# Fitting a minibinder to a secreted actinomycete protein

This site posed a mixed chemical problem. Its aromatic and other greasy side chains lay among charged groups and exposed backbone, spread over a helix, strands and a loop. A partner had to cover the nonpolar surfaces while paying for the water it stripped from the polar ones.

The target, a secreted protein from Actinomycetes or possibly one domain of it, had this sequence: MRKVTRLRRLGLVSAAVALGLATTPVAAYADGYDTPRSATVDGAGSTYAAGKAAAEQRARAAVLAVGHDCTPGQYDTFLTYMSPGGGTWVFRSTHQAMCVD

The starting design was a helical minibinder of 78 residues: DDEFLKNDILSMTLSQLKKSKETLEKHAKEYENVRQFIKRLARILSDKEEVEERISNYSPEYRKLYLEFIDWLEKESQ

Predicted complex (target, then binder):
């Protein structure tokens, strides 16, 4: 029973149908997108949302300065500073994407 | 605006949570506007049933750290 259960889950993989012939959704950005690029930049705005967006937009722009065609990628963005008067919100954003050379 | 903050906090990675907490903790010692921002976050995230539902698909460890962050906000806001 337990032996068959594992084989049942891999049964869709028998004859390499699921792994060898099936194209995965992950591949939607994989063709030609082989070059990892990364940038870390600061951005600021008058609100939390504006500061976060500025940092991410600047990080994206830095990645695109080298490779113009890149996956949407990921952002690691966090608050680094709030001015005492509340008018300046500074974020640091690290953007990572896979780009076409 | 409060909706944006709630969604942004609840989508943070563990690294983002830790770094954000460090910034807030550092500046809360010096600046009243930061202490008021922490109180606002605690209020926005005060509905524990909603928060638990929103993070229900996270790993047990991730959920635990999230709830610890929210508890920290509540303690700091007092």

Every structure and outcome here came from computation, and no affinity was measured.

In the starting model, the binder's first helix brought Phe4, Leu5 and Asp8 against the target's Tyr48, with Asp8 also forming a salt bridge to the target's Lys52. The second helix used Gln16, Lys19, Thr23 and His27 to follow the target strand from Asp76 to Tyr81. The binder's Tyr31 and Asn33 met the target loop around Pro84, while Val34 and Phe37, on the third helix, rested on the target's Met82.

Each candidate carried one swap in the binder and was compared with the running best, initially the starting design.

## Glu49→Lys

With Glu49→Lys, the binder appeared in the prediction to hold the target about as tightly as before. This position on its fourth helix made no lasting target contact with either side chain, so the reversed charge presumably had nothing nearby to act on. The swap was not kept.

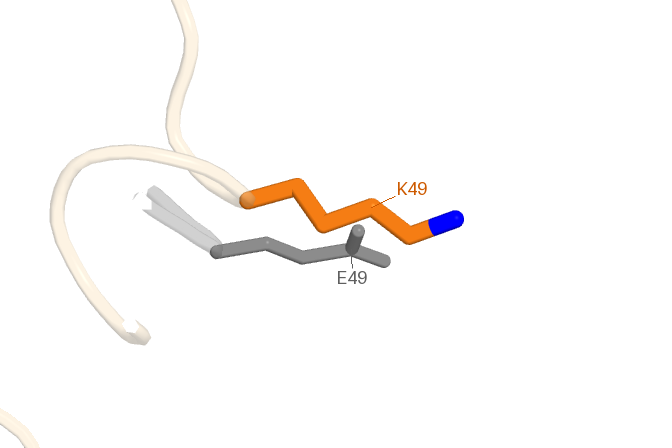
The binder's Glu49→Lys swap, with the old side chain gray and the new one orange; target residues, blue in the close-ups, are too distant to appear here. The close-ups each come from a single predicted structure, whose polar contacts are dashed; the text goes by what most predictions agree on, which may be fewer bonds.

## Asn33→Pro

Predicted binding went down with Asn33→Pro. On the binder's third helix, Asn33 had hydrogen-bonded to the backbone of the target's Ser83 and leaned on Pro84. Proline cannot donate a hydrogen bond, which may have mattered, but the variant could not be placed reliably enough to read its contacts. Asn33 stayed.

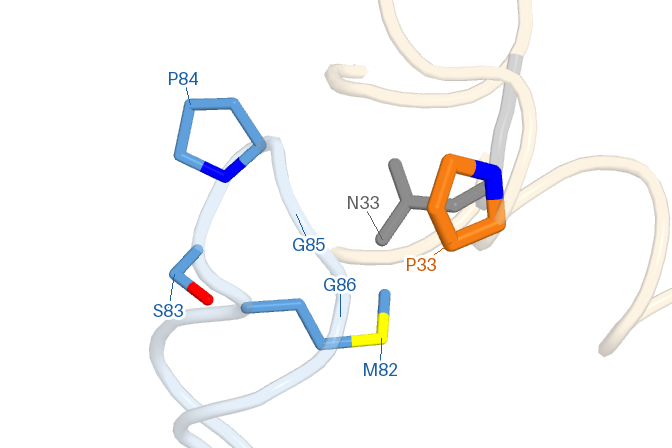
Asn33→Pro beside the target's Met82, Ser83, Pro84, Gly85 and Gly86.

## Ser15→Glu

Set against the running best, the Ser15→Glu variant was predicted to bind worse. Ser15, on the binder's second helix, had only grazed the target's Asp76, and glutamate found no persistent partner. Repulsion between the two carboxylates was a plausible cause, although the contacts did not establish it. Serine was retained.

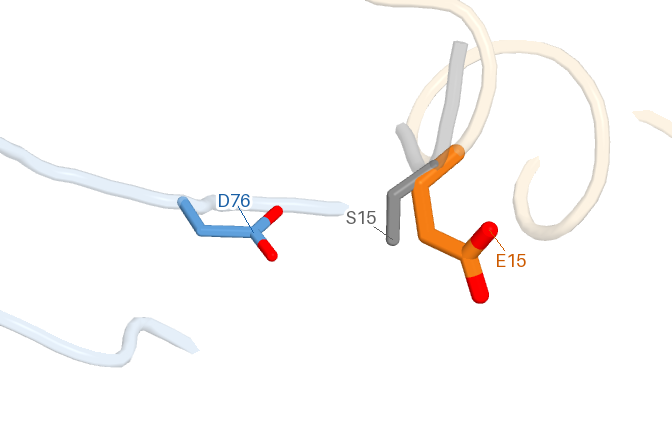
Ser15→Glu near the target's Asp76.

## Lys19→Pro

Lys19→Pro appeared highly detrimental to modelled binding and was discarded. The binder's lysine had formed a salt bridge with the target's Asp76 and lain against Phe78, whereas the variant had no dependable docked arrangement. Proline lacks both the charge and the reach of lysine. It also lacks the backbone NH that a helix needs, so the second helix itself may have suffered.

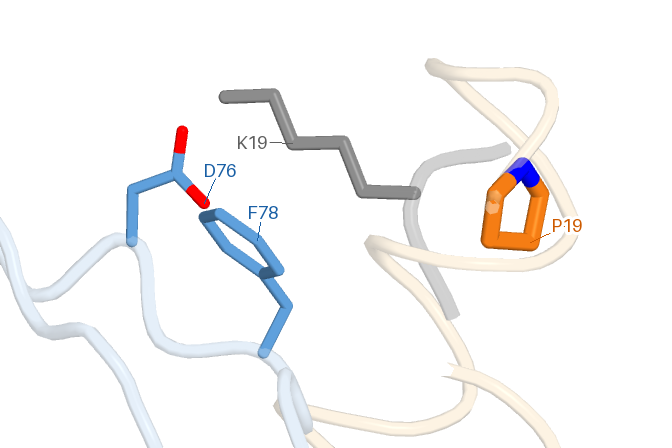
Lys19→Pro, with the variant laid onto the earlier design's pose beside the target's Asp76 and Phe78.

## Phe4→Tyr

As a variant of the running best, Phe4→Tyr was a stronger predicted binder. Both rings, projecting from the binder's first helix, lay against the target's Tyr48 and Ala49. Tyrosine preserved that flat surface and added a hydroxyl, which might suit a partly wet edge of the interface. No new hydrogen bond appeared, however, so the contacts left the gain unexplained. This candidate became the running best.

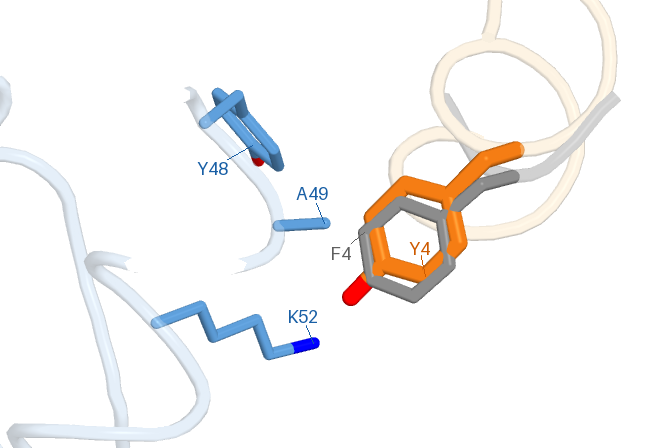
Phe4→Tyr with the target's Tyr48, Ala49 and Lys52.

## Thr23→Val

With Thr23→Val, the modelled binder held the target far less tightly. Thr23, on its second helix, had touched the target's Leu79 and Thr80 and hydrogen-bonded to the backbone of Leu79. Valine, nearly the same shape but with a methyl replacing the hydroxyl, kept the packing and lost the bond. The comparison pointed to the hydroxyl as the valuable part, probably because covering a polar backbone group without a partner is costly. Thr23 stayed.

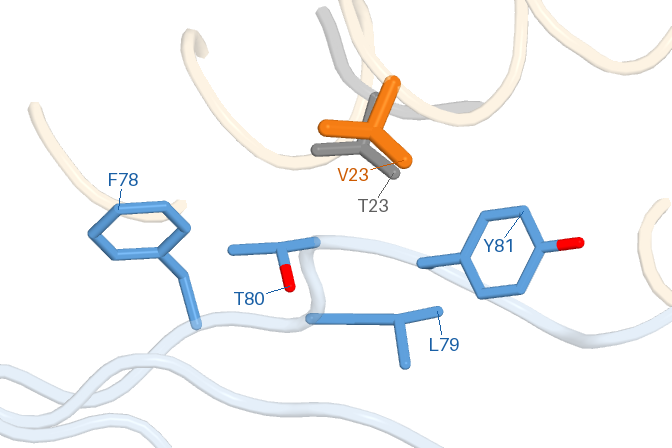
Thr23→Val against the target's Phe78, Leu79, Thr80 and Tyr81.

## Tyr31→Asn

Computed binding went up with Tyr31→Asn. In the loop before the binder's third helix, tyrosine had rested on the target's Pro84; asparagine instead hydrogen-bonded to the backbone of the target's Met82. The binder's Asn33 also adjusted, losing its bond to the target's Ser83 backbone and gaining contact with Gly86. A short amide seemed to suit this exposed backbone better than a bulky ring, though the neighboring adjustment may have contributed. The swap joined Tyr4 in the running best.

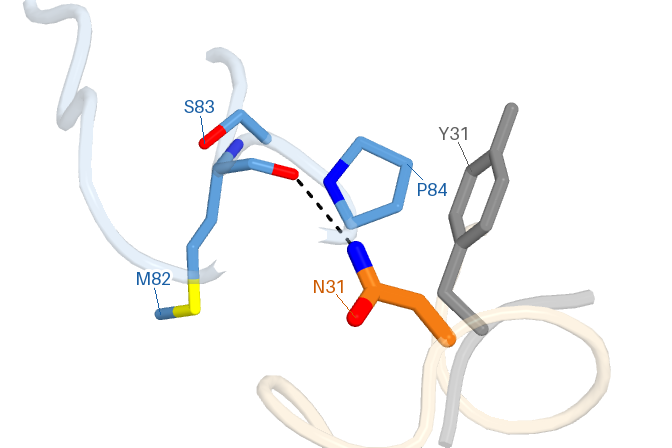
Tyr31→Asn alongside the target's Met82, Ser83 and Pro84.

## Ser20→Thr

The Ser20→Thr variant was judged a better binder in the prediction. On the binder's second helix, serine and threonine alike only brushed the target's Phe78 and Leu79. The extra methyl may have filled a little space or steadied the hydroxyl, but the contacts showed no clear cause. Thr20 was carried forward with Tyr4 and Asn31.

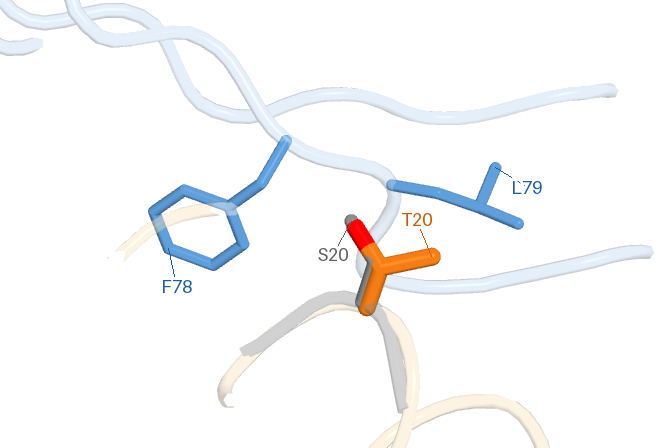
Ser20→Thr near the target's Phe78 and Leu79.

## Lys19→Arg

Lys19→Arg appeared inconsequential for predicted binding. By this stage, the binder's Lys19 no longer showed its salt bridge to the target's Asp76 and simply lay against Phe78. Arginine did the same. Both offer a long, helix-compatible stalk that can rest on a ring while the charged tip stays in water, which probably made them interchangeable. Lysine remained.

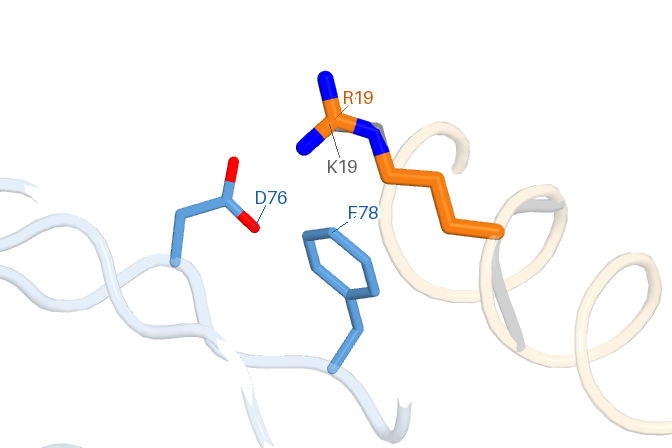
Lys19→Arg with the target's Asp76 and Phe78.

## Phe37→Gln

Phe37→Gln gave a much weaker predicted binder than the running best. From the binder's third helix, Phe37 had touched the target's Tyr48, Met82 and Trp89 at once, spanning helix and strands. No trustworthy placement emerged for the variant. A flexible polar amide was likely a poor substitute for a ring among these aromatic and sulfur-containing side chains, and Phe37 was kept.

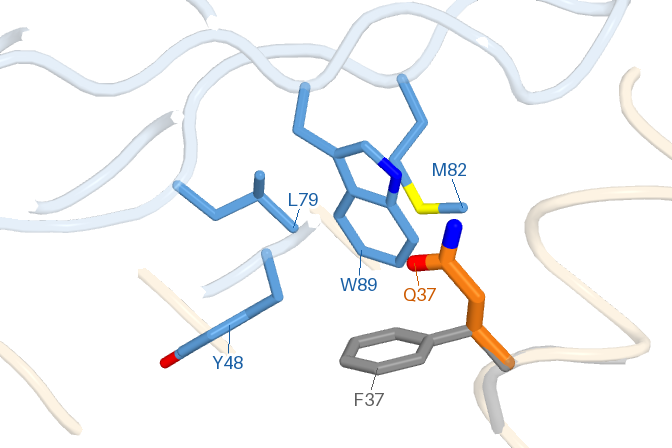
Phe37→Gln, with the variant laid onto the earlier design's pose among the target's Tyr48, Leu79, Met82 and Trp89.

## Leu5→Phe

With Leu5→Phe, the binder was expected to grip the target less tightly. Either side chain on its first helix touched the target's Tyr48, so the larger ring won no additional partner. It may have fitted the space less comfortably, but the contacts did not reveal why it fared worse. Leucine stayed.

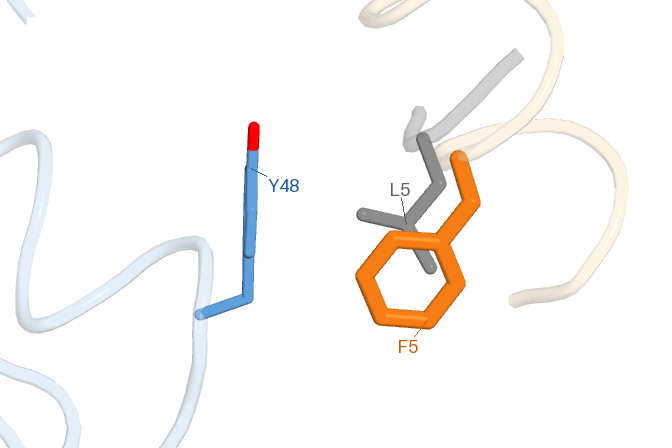
Leu5→Phe beside the target's Tyr48.

## Tyr4→Asn

Modelled binding fell with Tyr4→Asn. The binder's tyrosine had covered the target's Tyr48 and Ala49, while asparagine made no stable contact. The short amide apparently lacked the reach and nonpolar area that both phenylalanine and tyrosine had supplied. The swap was dropped.

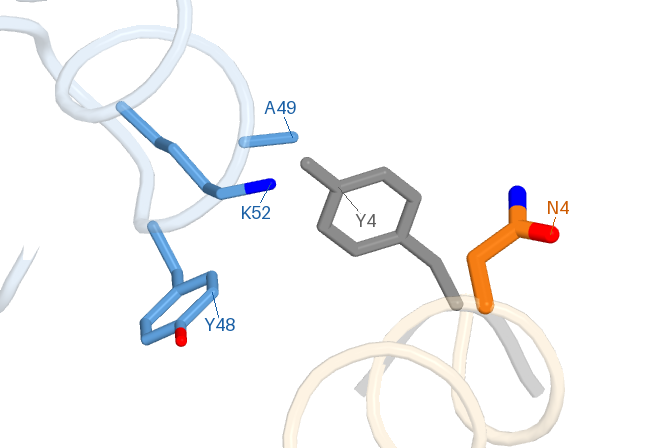
Tyr4→Asn with the target's Tyr48, Ala49 and Lys52.

## Asn33→Pro with Tyr4, Thr20 and Asn31 in place

Compared with the current running best, the Asn33→Pro variant was predicted to bind worse. The binder's Asn33 now hydrogen-bonded to the backbone of the target's Pro84 and touched Gly86. Proline rested against both residues without the bond, and the binder's His27 picked up contact with the target's Tyr81. In both backgrounds, then, proline had replaced a residue bonded to this loop's backbone, suggesting that packing could not make up for the bond. Asn33 was retained.

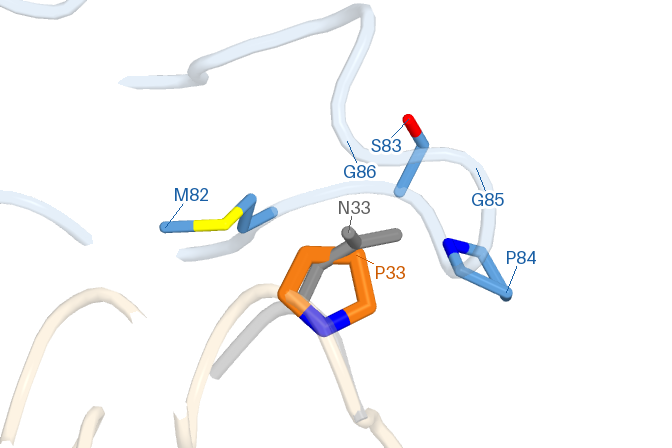
Asn33→Pro in the later design, beside the target loop from Met82 to Gly86.

## Thr23→Leu

Thr23→Leu appeared severely detrimental to computed binding. Leucine touched the target's Leu79, Thr80 and Tyr81, but the backbone hydrogen bond disappeared and the binder shifted. Its Leu24 reached the target's Trp89 and its His27 reached Met82. Meanwhile, its Tyr4 came away from the target's Tyr48 and Ala49, and its Asp8 stopped packing against Tyr48.

Bulk probably drove the shift, but valine had already failed without extra bulk, leaving the missing hydroxyl as the likely common cause. Threonine stayed.

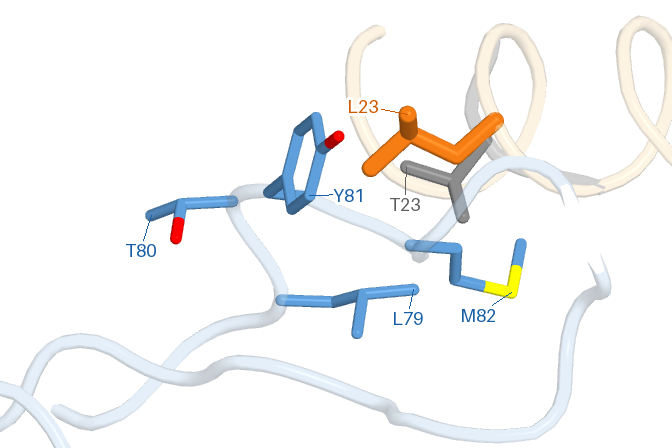
Thr23→Leu, with the old binder laid onto the new pose beside the target's Leu79, Thr80, Tyr81 and Met82.

## Tyr4→Gln

As a variant of the running best, Tyr4→Gln was a far weaker binder in the model. Although longer than asparagine, glutamine also failed to hold the target's Tyr48 and Ala49. The binder's Asp8 lost its hydrogen bond to Tyr48 and its packing against the target's Lys52, and new contact between the binder's His27 and the target's Tyr81 did not compensate. The ring may therefore have helped seat the first helix as a whole. Tyr4 was kept.

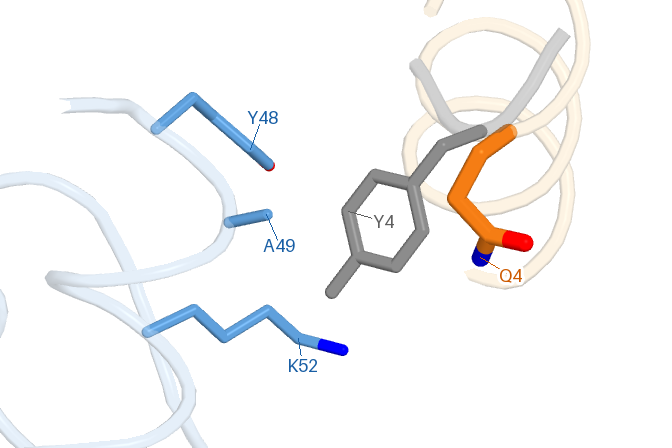
Tyr4→Gln near the target's Tyr48, Ala49 and Lys52.

## Thr20→Val

With Thr20→Val, the binder was predicted to hold the target less tightly. Valine skimmed the target's Phe78 and Leu79 just as threonine had, so the contacts offered no explanation. Since threonine outperformed both serine and valine, the position may have benefited from having a hydroxyl and a methyl together. Thr20 remained.

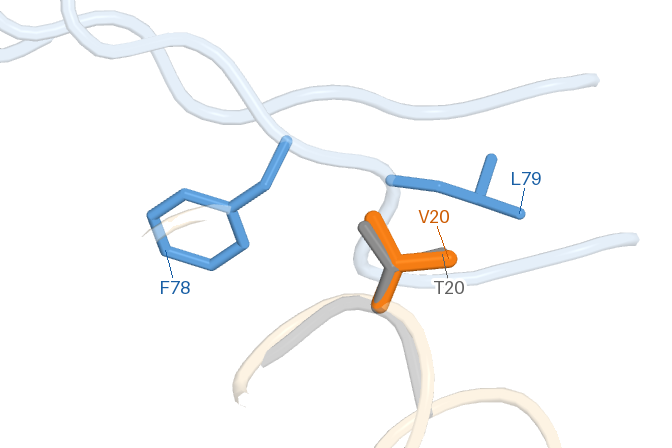
Thr20→Val near the target's Phe78 and Leu79.

## The final design

The best design overall carried Phe4→Tyr + Ser20→Thr + Tyr31→Asn. It was predicted to bind far better than the starting design, and its interface was modelled with confidence.

Its sequence was: DDEYLKNDILSMTLSQLKKTKETLEKHAKENENVRQFIKRLARILSDKEEVEERISNYSPEYRKLYLEFIDWLEKESQ

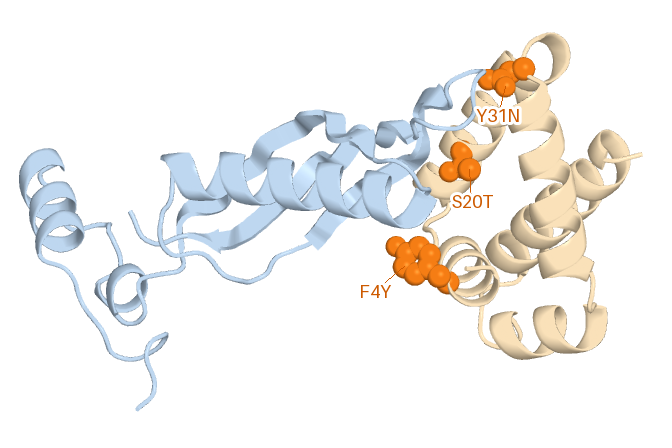
The whole final complex, with the target pale blue, the binder pale orange and the side chains that differ from the start as orange spheres.

## What this target wants from a binder

Around the target's Tyr48, the predictions favored aromatic rings at two binder positions: tyrosine at 4, also covering Ala49, and phenylalanine at 37, also reaching Met82 and Trp89. Leucine was preferred to phenylalanine at binder position 5. The binder's Asp8, paired with the target's Tyr48 and Lys52, and its Val34, resting on Met82, completed this patch but were never varied.

Along the target's strand and loop, the predictions favored compact polar residues that bond to backbone: the binder's Thr23 to Leu79, Asn31 to Met82 and Asn33 to Pro84. Its Gln16 bonded similarly to the target's Thr77 but went untested. Threonine was the best residue tried at binder position 20, and either lysine or arginine served at 19, against the target's Phe78.

The binder changes to avoid, by these predictions, were amides in place of the rings at 4 and 37, nonpolar replacements for the threonines at 20 and especially 23, proline at 19 or 33, and glutamate at 15, near the target's Asp76.